The starting design was a nanobody modelled against a putative bacterial pterin-4-alpha-carbinolamine dehydratase, where it sat on a mostly helical surface, using framework residues as well as its three CDR loops.

Target: MAPSPLSPAEVESRLAGLDGWSLVEGKLHRELGFADFNEAFGFMARAALAAERLDHHPDWSNSWNTVTVDIVSHAAGGVTETCFALATRMSELAGGASARP

Starting nanobody: QVQLVESGGGLVQAGGSLRLSCAASGATDSIQLMTWFRQAPGKEREFVAAVRYKDDKTTYLPSVKGRFTISRDNAKNTVYLQMSSLKPEDTAVYYCGGYALIDSGLSLYKDYWGQGTQVTVSS

In silico complex, binder last:
Amino acid sequence: MAPSPLSPAEVESRLAGLDGWSLVEGKLHRELGFADFNEAFGFMARAALAAERLDHHPDWSNSWNTVTVDIVSHAAGGVTETCFALATRMSELAGGASARP
Amino acid sequence: QVQLVESGGGLVQAGGSLRLSCAASGATDSIQLMTWFRQAPGKEREFVAAVRYKDDKTTYLPSVKGRFTISRDNAKNTVYLQMSSLKPEDTAVYYCGGYALIDSGLSLYKDYWGQGTQVTVSS
């Protein structure tokens, strides 16, 4: 059973509680900059473990010290609680890895 | 478990002011964000304002920015919405919402809602 997507009002409320994330083309979007490749890749490795635990995976890429992230639930047709759980966990991990806003 | 109770609604003439209050009780230490929403008859619920607890960052619906101010009193576990320069289009039921952490391991959160308080702005 696919979870229900959050309403626009609910999405706005949750985004008010997160730094660096925005809604872009219906997806949670963030571009994270790190000091170097080691920090960016280390972040991605930890974030991948969190994504696997949630069974929800981002559409993301890495270029040198930059990680670009988009999160949506295709099954739900929108942004869900689980999307925000992943985004929140990634923010926590990025803060510990000295990511720039 | 968090409980939210709104008060302060009423009838006011256009250009007037009202202050809404939202008292939180229960597991209030888990609250990360408090919000105000509104819903006019026949419309979807609309985000109005939020205050983030960790640093008091505020966010507003563009149409109310400069007219509404969200604030909180930690000692009383209460959040306020000061509404000024009210317009008939601000007429709605106003709801207080709380966004609380329920599982730190998975970073899972839950919304809590109050019962709502009616604000009616006459022309």

Numbering is sequential along each chain. The nanobody's framework residues F37 and F47 covered target A9, E12, S13 and A16. In CDR2, T59 lay against target A16, while R52 and K57 formed salt bridges with target D19. CDR3 met target R14 and extended to R53, L54, T88 and E92. All structures and outcomes here came from a prediction model, not from experiments. Each step introduced mutations into the parent sequence, the best nanobody up to that point.

The first step, Y99→E in CDR3, improved the modelled interface. The tyrosine had rested against target R14 and hydrogen-bonded to it. Glutamate stayed against that arginine, formed a salt bridge with it and added a hydrogen bond to target S13, as did the nanobody's T35. Charge pairing probably outweighed the contacts lost by L106 and Y109 elsewhere in CDR3. E99 entered the parent sequence.

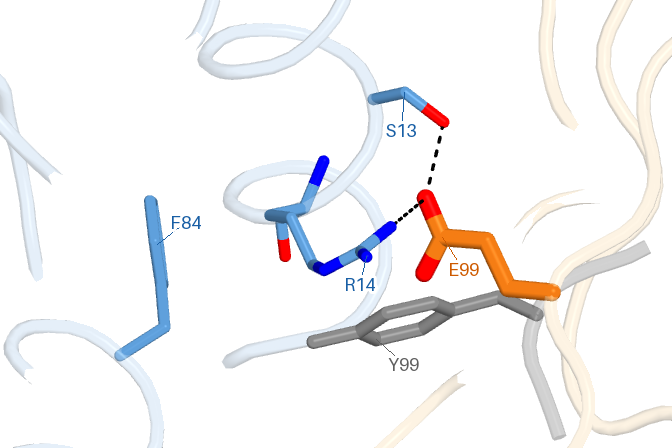
Y99→E beside target S13, R14 and F84, with the old side chain in gray, the new one in orange and target residues in blue. Throughout, dashed lines are the polar contacts of just the one model drawn; the text follows the consensus of the predictions, so the two can differ.

L33→I + Y109→F, in CDR1 and CDR3, was predicted to impair binding. Residue 33 moved from target A16 to G17, and framework F47 also lost its contact with A16. Phenylalanine 109 only grazed target R14 and E81. Poorer coverage of A16 may have been the cost, but the mutations were not tested separately, and both were discarded.

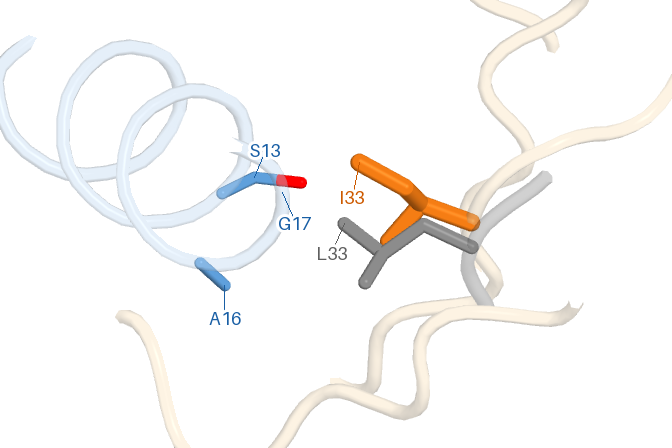
L33→I with target S13, A16 and G17.

With A50→E + K54→S, both in CDR2, the modelled interface deteriorated sharply. The model could no longer place the nanobody reliably. A50 had only brushed target A16, and the nanobody's K54 had barely reached target D19, so little direct contact was at stake. Glutamate may have been too large or too charged for the site, though this step could not assign the loss to either mutation.

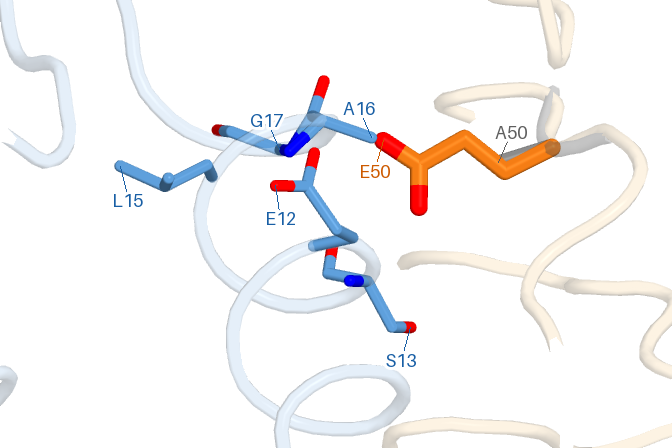
A50→E, laid onto the parent's pose, with target E12, S13, L15, A16 and G17.

G105→Q + L108→Y in CDR3 left predicted binding essentially unchanged. Glutamine found no lasting partner where glycine had skimmed target R89. Tyrosine, replacing a leucine without a stable contact, lay across target L54, E81, T82 and A85 and hydrogen-bonded to T82. The added contacts brought no net gain, and the pair was not kept.

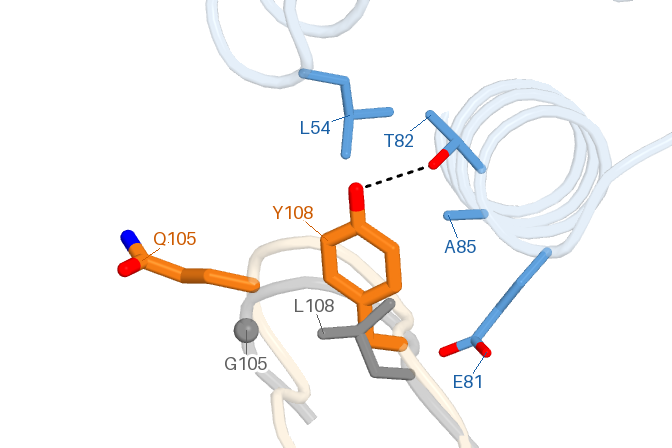
L108→Y and G105→Q with target L54, E81, T82 and A85.

The CDR2 mutation T59→N was predicted to impair binding severely. Threonine had sat against target A16, and with asparagine no dependable pose emerged. The two are similar in size, so threonine's branched shape and methyl group probably suited the small nonpolar alanine better than an amide did.

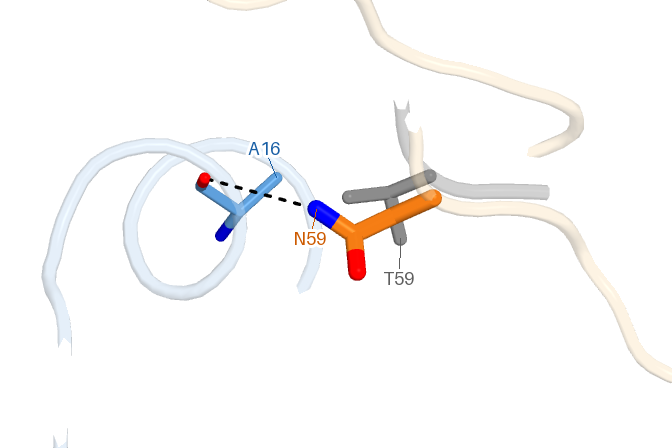
T59→N with target A16.

After Y109→I in CDR3, the modelled interface improved. Tyrosine had made only glancing contact with target R14, whereas isoleucine settled against it, although T35 lost its hydrogen bond to target S13. A smaller side chain may have been easier to accommodate beside the arginine than an aromatic ring. The parent sequence now carried E99 and I109.

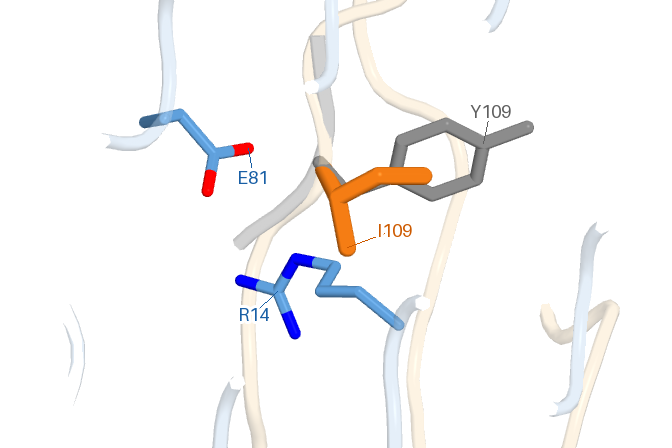
Y109→I with target R14 and E81.

I109→S made no appreciable difference to predicted binding. A backbone hydrogen bond to target R14 replaced the side-chain packing. Elsewhere, T35 regained target S13 and L108 reached target A85, while L33, K57 and E99 each lost an interaction. These changes apparently balanced, and I109 stayed.

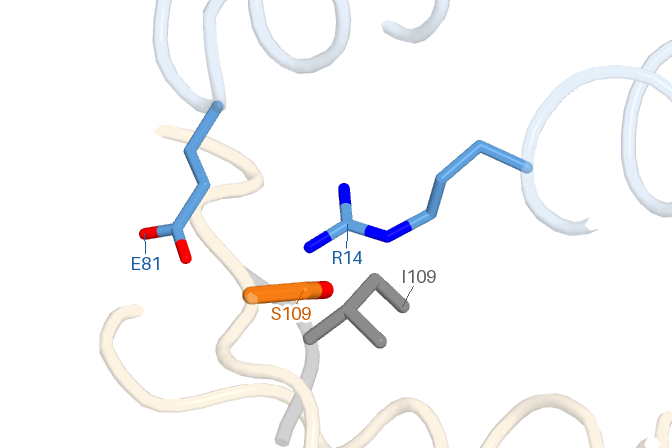
I109→S with target R14 and E81.

The modelled interface also held level with I109→D. The pose shifted, and aspartate made no persistent contact with the target, despite the nearby positive charge of R14. As both serine and aspartate matched isoleucine, the earlier gain probably owed more to removing the tyrosine than to isoleucine's own packing. The parent sequence was retained.

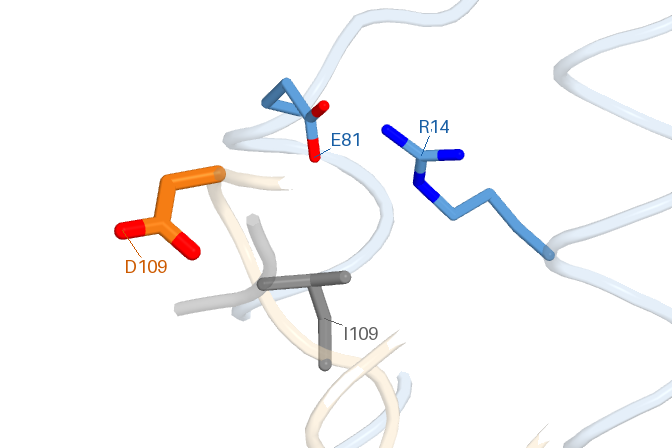
I109→D with target R14 and E81.

T59→D caused a large deterioration in the modelled interface. As with asparagine, the model failed to settle on a pose. A neutral and a charged replacement had now both failed, which suggested that the spot against target A16 needed threonine's shape and partly nonpolar surface.

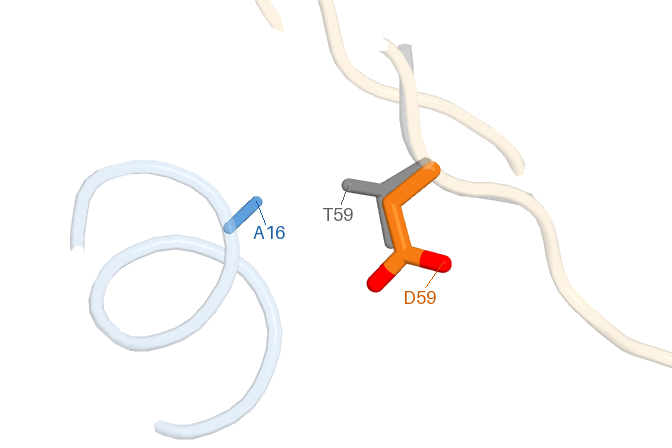
T59→D, laid onto the parent's pose, with target A16.

In CDR3, L106→I was about neutral for predicted binding. Both isomers made only light contact with target L54 and A85, so moving the branch point altered little at this loosely engaged position. Leucine remained.

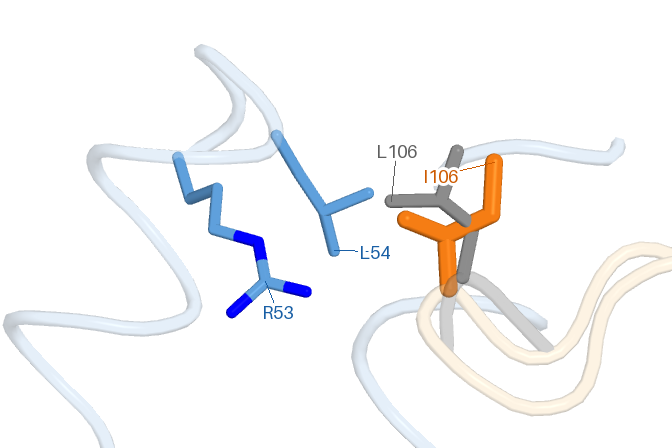
L106→I with target R53 and L54.

The reversion E99→Y was predicted to impair binding markedly. Tyrosine still leaned on target R14, but the salt bridge and the hydrogen bond to target S13 disappeared, as did a hydrogen bond from K57 to the backbone of target L18. Glutamate had thus outperformed tyrosine in two backgrounds, supporting the inference that its polar interactions mattered more than packing alone.

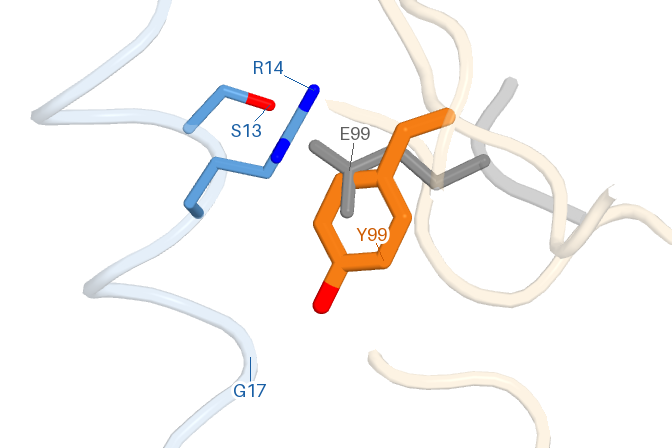
E99→Y with target S13, R14 and G17.

When A50→E was made alone, the modelled interface deteriorated drastically. No reliable pose remained, showing that this mutation was enough to produce such a loss without K54→S. Alanine's slight contact with target A16 probably concealed a tight space, where glutamate would crowd the target helix or bury a charge near target E12.

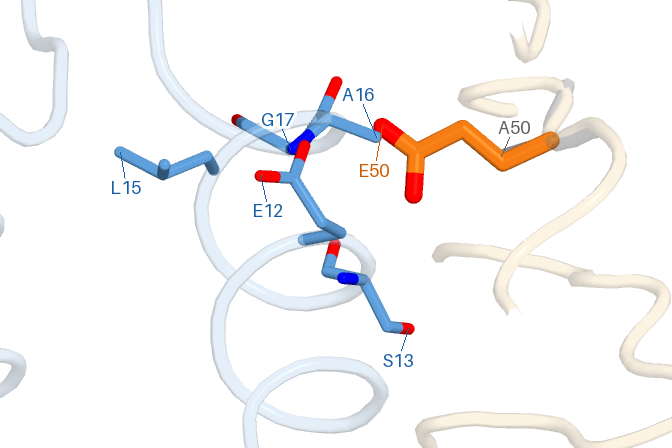
A50→E, laid onto the parent's pose, with target E12, S13, L15, A16 and G17.

A severe impairment of binding was also predicted for R52→Q in CDR2. Arginine had lain against target G17, hydrogen-bonded to its backbone and formed a salt bridge with target D19. With glutamine, the nanobody's placement became uncertain. Shorter and uncharged, it presumably could not serve both the end of the helix and the acidic loop that follows.

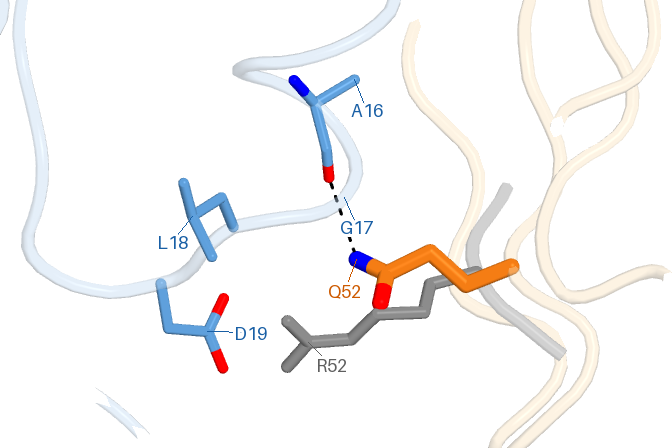
R52→Q with target A16, G17, L18 and D19.

S107→D in CDR3 left the modelled interface about as good as before. Serine had contacted target A85 and T88, whereas aspartate kept only T88 and brought its charge close to target E92. The potential repulsion carried no evident cost, perhaps because this edge of the site was exposed to solvent. The mutation was not adopted.

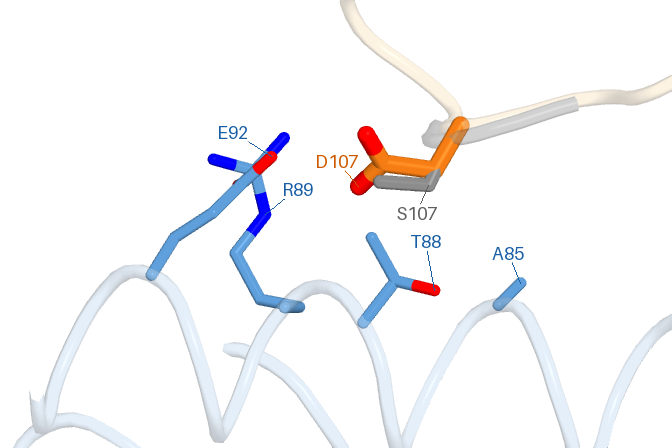
S107→D with target A85, T88, R89 and E92.

G105→D + D111→W, both in CDR3, was predicted to improve binding. D111 had formed a salt bridge with target R14 but sat near the like charge of target E10. Tryptophan removed that conflict, spread over target E10, S13 and R14, and hydrogen-bonded to target E81. Aspartate 105 lightly touched target R53 and R89, where glycine had had no steady partner. In addition, I109 reached target E81 and T35 recovered target S13. The tryptophan's contacts were the more extensive, but neither mutation was isolated, so the gain belonged to the pair. Both joined the parent sequence.

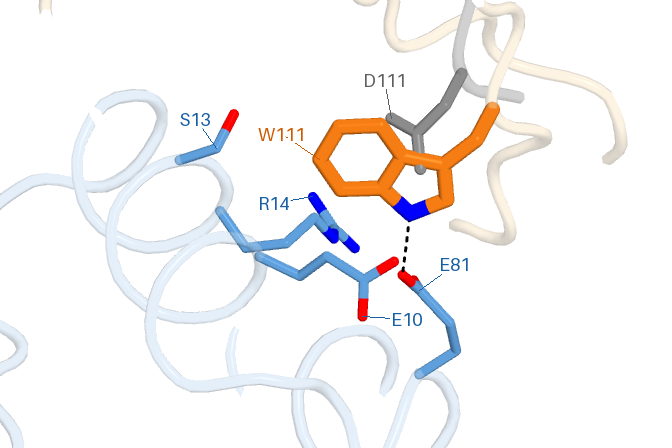
D111→W with target E10, S13, R14 and E81.

Predicted binding scarcely moved with K54→R + S104→P. In CDR2, arginine gained a salt bridge to target D19 that lysine had not made, while CDR3 position 104 stayed clear of the target as either serine or proline. With R52 and K57 already paired to D19, another positive charge may have had little to add. Neither mutation was retained.

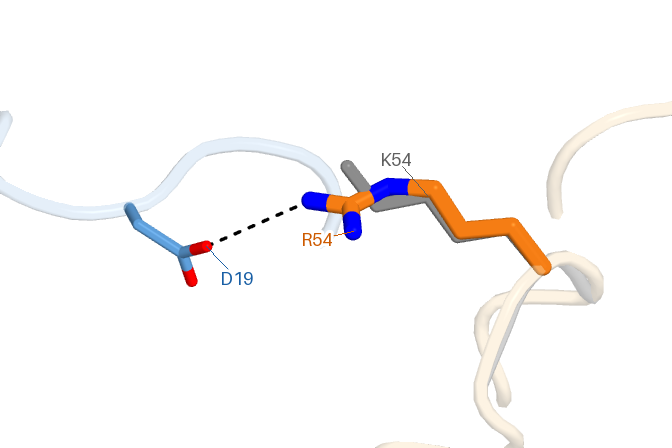
K54→R with target D19.

The best design overall carried Y99→E + G105→D + Y109→I + D111→W, all in CDR3. Its modelled interface was confidently placed and greatly improved over the start.

Final nanobody: QVQLVESGGGLVQAGGSLRLSCAASGATDSIQLMTWFRQAPGKEREFVAAVRYKDDKTTYLPSVKGRFTISRDNAKNTVYLQMSSLKPEDTAVYYCGGEALIDSDLSLIKWYWGQGTQVTVSS

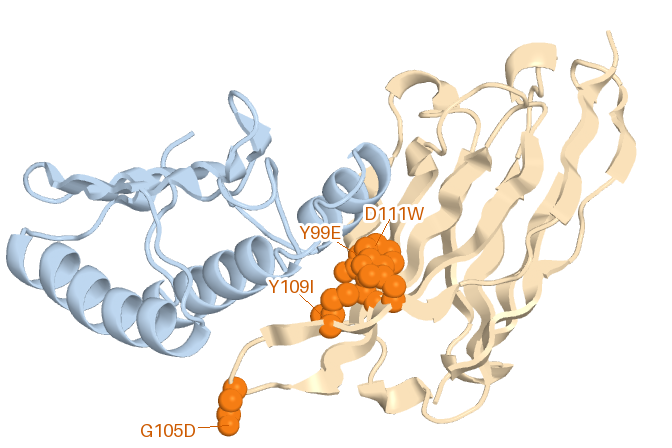
The final complex, with the target in pale blue, the nanobody in pale orange and the side chains that differ from the start as orange spheres.

Taken together, the predictions favored a binder that covered the target helix from A9 to G17 and complemented the charges of target R14 and D19. On the nanobody, this meant glutamate at 99 for target R14 and S13, and a long, positive arginine at 52 for target G17 and D19, accompanied by K57. Facing target A16, they favored a small alanine at 50 and threonine at 59. F37 and F47 supplied aromatic cover throughout, though neither was varied. Beside target R14, small or aliphatic residues at 109 fared better than tyrosine, and tryptophan at 111 was favored in combination with aspartate at 105.

The predictions argued against glutamate at 50, glutamine at 52, asparagine or aspartate at 59 and tyrosine at 99. Nanobody positions 104 and 106 to 108 tolerated the changes tried, but extra contacts from 108, like an extra salt bridge to target D19, came with no predicted gain.